# A helical minibinder against a transcription antitermination regulator

The surface covered by the binder lies on a transcription antitermination regulator from Actinomycetes. It centres on a helix that presents both nonpolar and polar side chains, flanked by a second helix on one side and by strands and acidic loops on the other. The 79-residue binder meets it mainly with its first two helices.

Target sequence: MATEDGLVDSEVDVSTRLAQMAQQLRVAGEDEASATTRIAQAAIETIKGADYASVTLVSARGVITTPVAVGDLARQCDNLQQQLGEGPCLTAAAGDDTVVWIDDMTTETRWPAFSRAADDLGIAAMACFSLFVSEDDTFGALNVHSTTTGVFDTQARSIGELFAAHAAVEMASVRANDQIRAALTTRDTIGQAKGMLMERYGVDDSHAFRLLTTISQERNIKLAVIAQHVIDAGPN

Starting binder sequence: SRKEFRETHEAYLELYVLLVDYMIRNGVEFTMENIEDQMGMLRAVRKDKKLLEKLIEFFKKNGPTLTVEEYKEILRSYQ

The two are predicted to dock like this:
Amino acid sequence: MATEDGLVDSEVDVSTRLAQMAQQLRVAGEDEASATTRIAQAAIETIKGADYASVTLVSARGVITTPVAVGDLARQCDNLQQQLGEGPCLTAAAGDDTVVWIDDMTTETRWPAFSRAADDLGIAAMACFSLFVSEDDTFGALNVHSTTTGVFDTQARSIGELFAAHAAVEMASVRANDQIRAALTTRDTIGQAKGMLMERYGVDDSHAFRLLTTISQERNIKLAVIAQHVIDAGPN
Amino acid sequence: SRKEFRETHEAYLELYVLLVDYMIRNGVEFTMENIEDQMGMLRAVRKDKKLLEKLIEFFKKNGPTLTVEEYKEILRSYQ
């Protein structure tokens, strides 16, 4: 980390950060929520000019959710697209482009309602990088935003696109592991909770299962979460 | 189609990983010059699934024996 000698924005600092990210791709083992947060934070640190970032999901039906936003304006930007029904993330989700750049929000004409509202918020430039398309057609994207026009020059674009490829690979790995982990945990958790209820209350397997599903339905909480609570409460 | 985009994007990412693995193993630093060489190639090939698949096979087979100069020449041939 260069800290006081004016090396903070040098090519060496960016090179070191990208090399560190490449090393992390080979060791990743964290869950999706943690990885998503780290990726959004790292985008701001790595892409020159980026002030805010978000990771955005667009469902097959076009519903936007924002699991991570670094800076309130990043989440507000996603909300604008949902409210107005237009914008770079929605366009990326509908097309096959890998990245969408907006160099100057005041001259952007592709999404007139969005660009006007985003400009009013103080978002002057942004990019939307594709991260993945899942089997259920959920589109995932990394967004970066700047309060300054013209900051995303040729070098920033190349660094940003390389960073987004790193992030996409990491997300692919984390999502595959998280899906496997979640499936195994749910099966084992429900089984363990049933066994504890059977032993504690002298009920059979089907009765224990109905106890769990009744609570889940009544509280509108996922079955696996209820089962985990039973486990956490312990024997007796 | 969305399926075609997903498959091509997955191939693009696989090629990207092979290039990064090569750079790390052979001490190719992430200088701006090397980043531009890598991104120049990737931009040129990222929508061509058949070419991506050929390049993936090539780097899997030949990566361990490519010299850094040969690697850079390949990247630059797409610019």

All complexes described here are computed models, and the binding outcomes are predictions drawn from them rather than measurements. Each design makes its replacements in the running best, initially the starting binder, and is compared with it.

## Design 1. Positions 29 and 36

The replacements are E to T at position 29 and E to G at position 36. According to the prediction, this variant binds far worse than the running best. The binder's E29, in a loop, has no lasting contact with the target, while E36 in helix 2 only grazes the target's T154, Q155 and S158. The variant cannot be placed reliably on the target. Glycine may weaken the helix, but the paired changes leave the cause open.

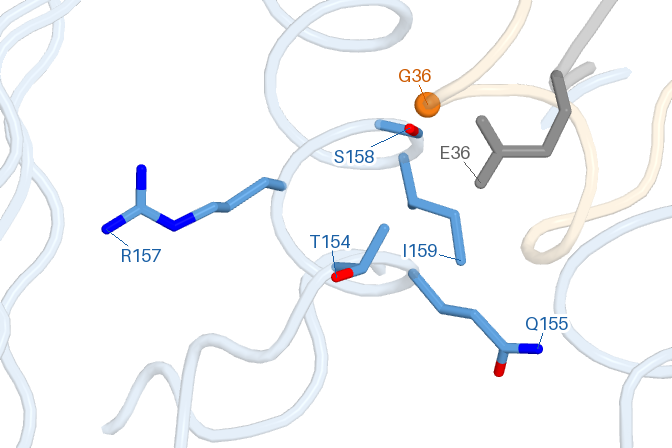
E to G at position 36, overlaid on the earlier pose near target T154, Q155 and S158, with the old side chain gray, the new one orange and target residues blue. Here and below, any dashes link polar atoms that lie close in one sampled model; the text counts only contacts that most of the models share.

## Design 2. Positions 16 and 43

Bearing Y to S at position 16 and R to K at position 43, the binder is predicted to bind much less strongly. In helix 1, Y16 lies against the target's L162, A165, H166 and V169 and hydrogen-bonds to H166, whereas serine hardly reaches that surface. In helix 2, R43 hydrogen-bonds to target S158 and forms a salt bridge with E161, which lysine only brushes. Either loss could matter, and the second shows that keeping a charge need not keep its interactions.

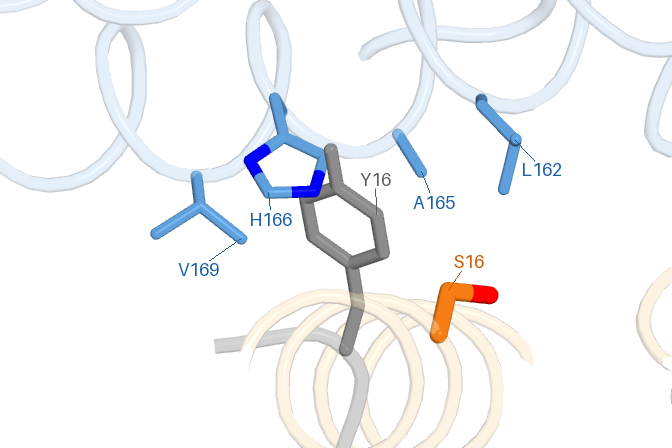
Y to S at position 16, beside target L162, A165, H166 and V169.

## Design 3. Position 35

Next comes I to F at position 35, a large predicted regression from the running best. This helix 2 isoleucine rests on the target's L18, S158 and L162. Phenylalanine keeps S158 and L162 and reaches V14 and I159, but leaves L18, and the binder's distant R6 loses target E135. Since both side chains are hydrophobic, the likely problem is shape: a broad, rigid ring may not seat as the branched chain does.

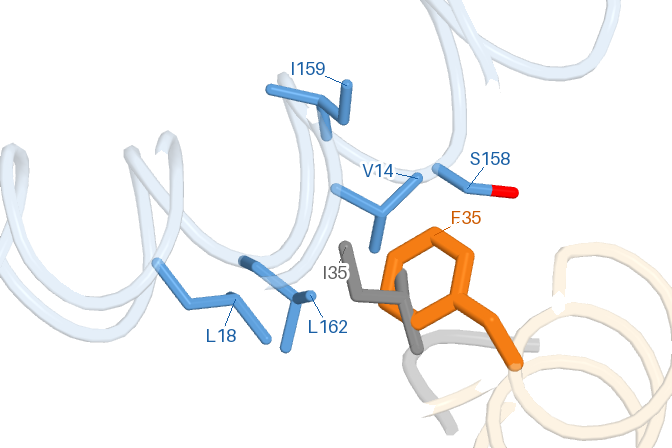
I to F at position 35, among target V14, L18, S158, I159 and L162.

## Design 4. Positions 13 and 36

In the variant with L to I at position 13 and E to L at position 36, predicted recognition of the target is far poorer than in the running best. The binder's L13, in helix 1, covers a nonpolar patch formed by target A165, A168 and V169. The variant has no trustworthy pose. Isoleucine branches closer to the backbone and may fit that patch badly, although the loss of E36 could equally be responsible.

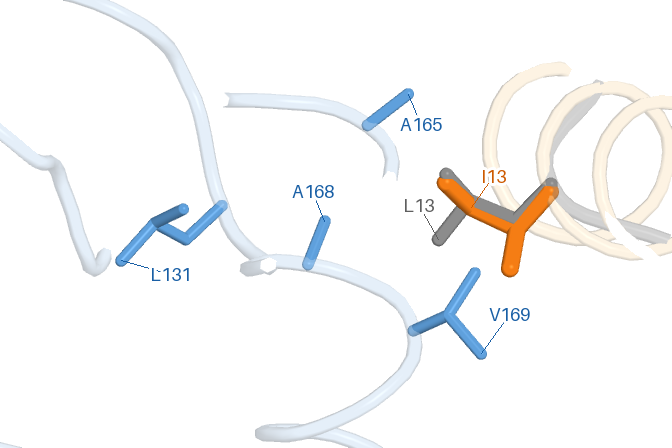
L to I at position 13, overlaid on the earlier pose near target A165, A168 and V169.

## Design 5. Positions 12 and 25

Helix 1 receives Y to V at position 12 and R to K at position 25. According to the prediction, the variant binds far worse. Y12 only skims target A165, and valine makes no persistent contact; neither residue at position 25 engages the target steadily. Elsewhere, the binder's R6 leaves target E135 and its R43 loses the hydrogen bond to S158. The contacts at the replaced positions do not explain so large a decline.

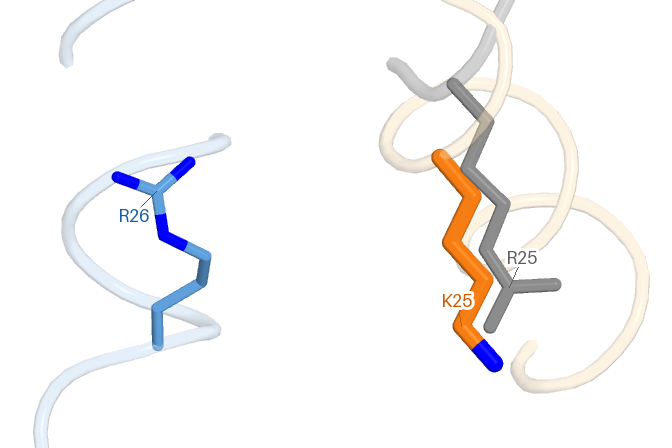
R to K at position 25, with target R26.

## Design 6. Positions 5 and 36

Bearing F to Y at position 5 and E to K at position 36, the binder is expected to bind much less strongly. Its F5, early in helix 1, nestles against target D96, S130 and V133. No dependable arrangement emerges for the variant. The added hydroxyl may be hard to accommodate, but the charge reversal at position 36 cannot be separated from it.

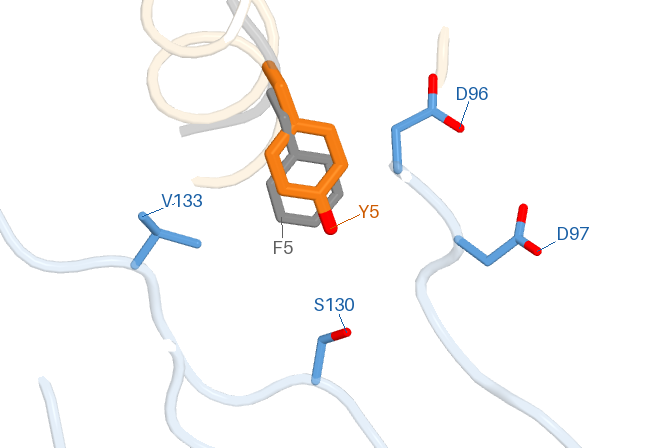
F to Y at position 5, overlaid on the earlier pose near target D96, S130 and V133.

## Design 7. Positions 6 and 30

The pairing of R to K at position 6 with F to M at position 30 is a predicted improvement on the running best. In helix 1, R6 touches target V133 and E135, and lysine retains V133. In the loop before helix 2, F30 leans on target L18, whereas methionine reaches L162. The binder's F5 also gains target F139. A flexible nonpolar chain may settle more easily between the target's helices, though neither replacement can take sole credit. Both are carried forward.

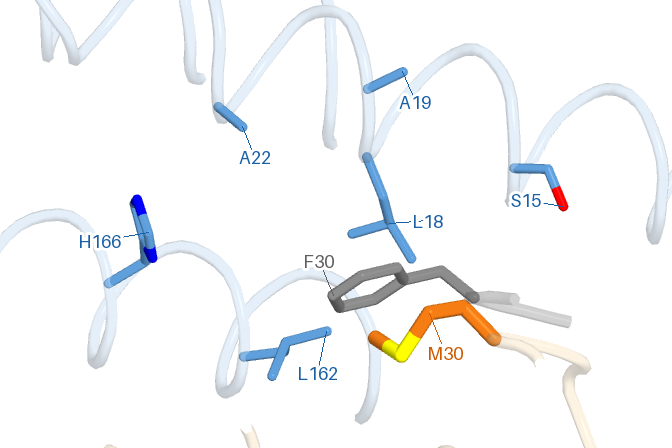
F to M at position 30, near target S15, L18, L162 and H166.

## Design 8. Positions 6 and 30 again

With K to R at position 6 and M to D at position 30, predicted recognition is poorer than in the running best. The restored arginine keeps target V133 and adds a hydrogen bond to the backbone of S134. Aspartate gives up target L162 and lies against L18. A carboxylate beside leucine plausibly costs more than the new bond returns, but the two effects are not isolated.

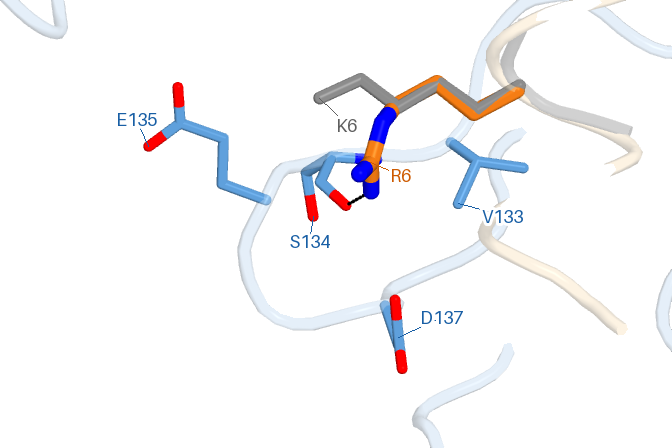
K to R at position 6, beside target V133, S134, E135 and D137.

## Design 9. Positions 39 and 47

The replacements are M to E at position 39 and K to M at position 47. According to the prediction, binding is far worse. M39, in helix 2, sits against target S158, E161 and L162, while K47, in the following loop, hydrogen-bonds to the backbone of target D96. The variant's placement is uncertain. Glutamate could be repelled by E161, and methionine removes a positive charge beside an acidic loop.

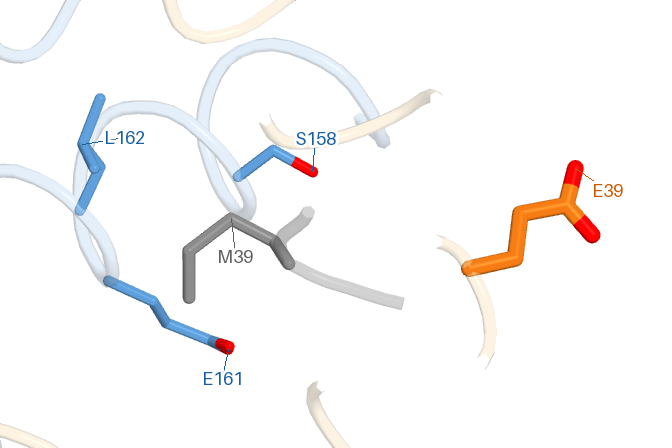
M to E at position 39, overlaid on the earlier pose near target S158, E161 and L162.

## Design 10. Position 17

Bearing V to S at position 17, the binder is predicted to bind less strongly. This helix 1 valine meets the target's V169, which serine scarcely touches. The binder's F5 also trades target F139 for F132, and its K47 loses the bond to D96. A smaller, polar side chain probably leaves the nonpolar patch less well covered.

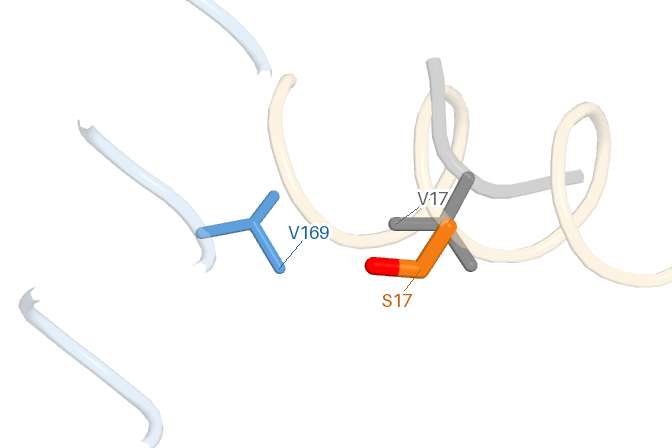
V to S at position 17, opposite target V169.

## Design 11. Positions 2 and 16

Combining R to M at position 2 with Y to N at position 16 gives a large predicted regression. R2, at the start of helix 1, hydrogen-bonds to the backbone of target V58, S59, A93 and D137. Methionine cannot reproduce this network and only brushes A93 and D137. Asparagine keeps just target A165 from the tyrosine's footprint. The binder's H9 also loses its bond to the backbone of target L131, and a new salt bridge from K6 to target D137 evidently does not compensate.

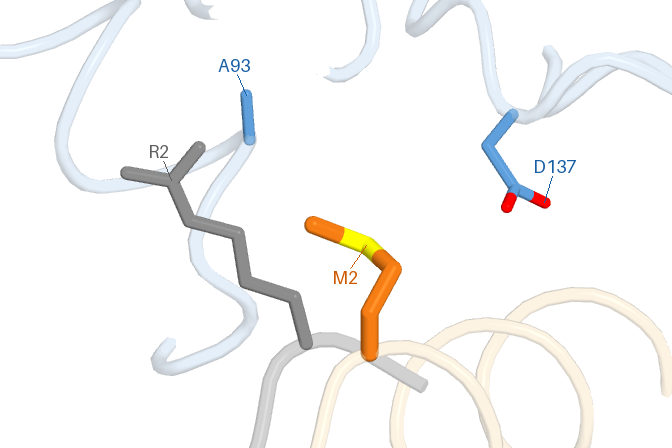
R to M at position 2, near target A93 and D137, with the old binder overlaid on the new pose.

## Design 12. Positions 2 and 16 again

In the variant with R to N at position 2 and Y to L at position 16, predicted recognition is far poorer, and the model finds no reliable pose. Asparagine can donate hydrogen bonds but probably lacks the reach for arginine's backbone partners. Leucine remains hydrophobic but cannot hydrogen-bond to target H166. The share of each is unknown.

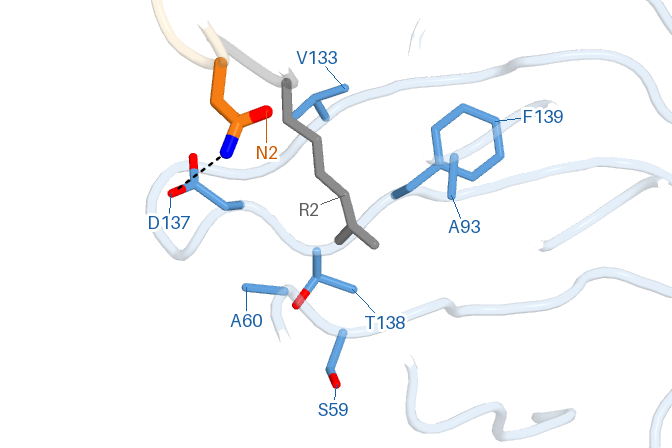
R to N at position 2, near target S59, A93 and D137.

## Design 13. Position 46

The single replacement is R to K at position 46. According to the prediction, the variant binds worse than the running best. This helix 2 arginine touches target V99 and forms a salt bridge with E161; lysine instead hydrogen-bonds to T98. The binder's F5 and K47 also lose target F139 and D96, respectively. Arginine's longer side chain and broad charged tip appear better suited to reaching E161.

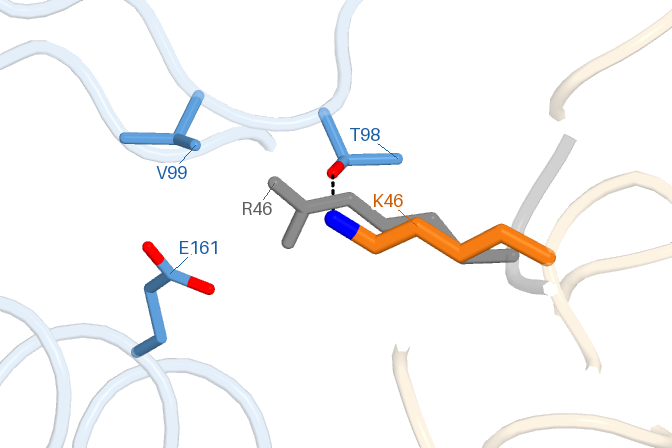
R to K at position 46, beside target T98, V99 and E161.

## Design 14. Position 20

Bearing V to Y at position 20, the binder is predicted to bind more strongly. Valine, in helix 1, has no sustained target contact, whereas tyrosine lies against the target's H166. The binder's M30 gains target S15 and the backbone of its M32 hydrogen-bonds to target E11, although Y16 loses V169. The larger ring probably helps by extending the interface along the target helix. This replacement is carried forward.

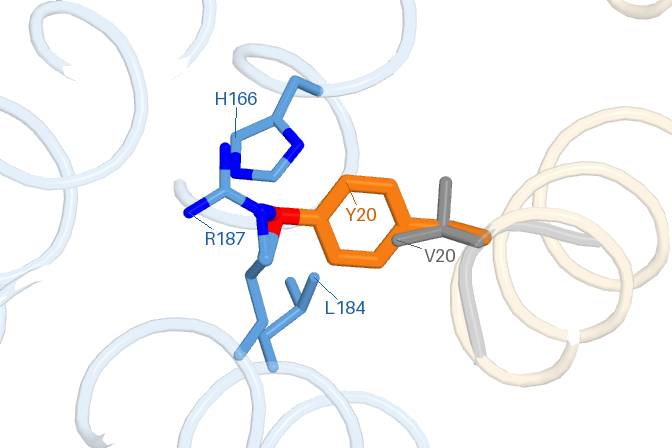
V to Y at position 20, near target H166, with the old binder overlaid on the new pose.

## Design 15. Positions 2 and 36

Together, R to F at position 2 and E to L at position 36 mark a large predicted regression from the running best. The variant cannot be positioned with confidence. Phenylalanine has no side-chain donors for the target backbone around A93 and D137, and leucine replaces a charged residue beside target T154, Q155 and S158. Either could account for the result.

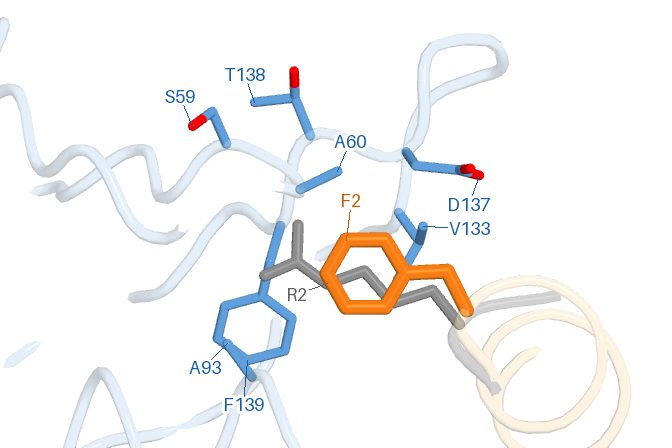
R to F at position 2, near target S59, A93 and D137.

## What the target asks of a binder

The overall best is design 14, which carries K6, Y20 and M30. It is predicted to bind far better than the starting binder, and its interface is modelled with confidence.

Final binder sequence: SRKEFKETHEAYLELYVLLYDYMIRNGVEMTMENIEDQMGMLRAVRKDKKLLEKLIEFFKKNGPTLTVEEYKEILRSYQ

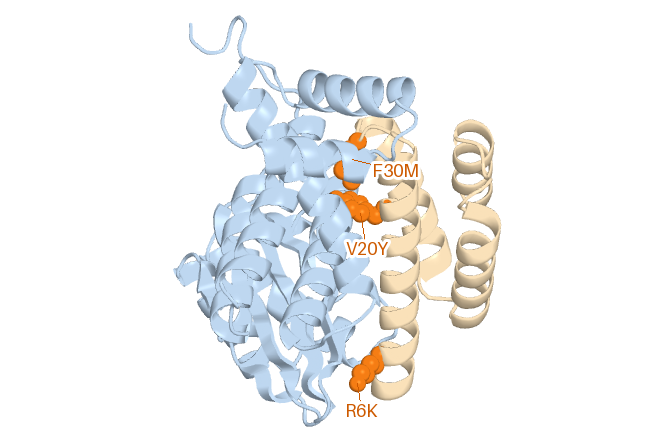
The final complex, with the target pale blue, the binder pale orange and side chains that differ from the start as orange spheres.

Along the target helix from S158 to V169, the predictions favor well-fitted nonpolar and aromatic side chains. Single replacements support a branched aliphatic residue at binder position 35, a nonpolar one at 17 and tyrosine at 20. The binder's L13, Y16, M30 and M39 complete this cover, although their evidence comes from paired changes.

Around that core, the models favor long hydrogen-bond donors: binder R2 for the target backbone, and R43 and R46 for target E161. The binder's F5 and H9 hold the strand around target S130 to V133, while its K6 and K47 pair with target E135 and D97 in the final model.

The predictions argue against phenylalanine at binder position 35, serine at 17 and lysine at 46 and, less directly, against shrinking Y16 or placing acids at 30 or 39. Every design that replaces R2 or E36 fares far worse, always alongside another change, so both are prudent to keep, even though E36 makes little contact with the target.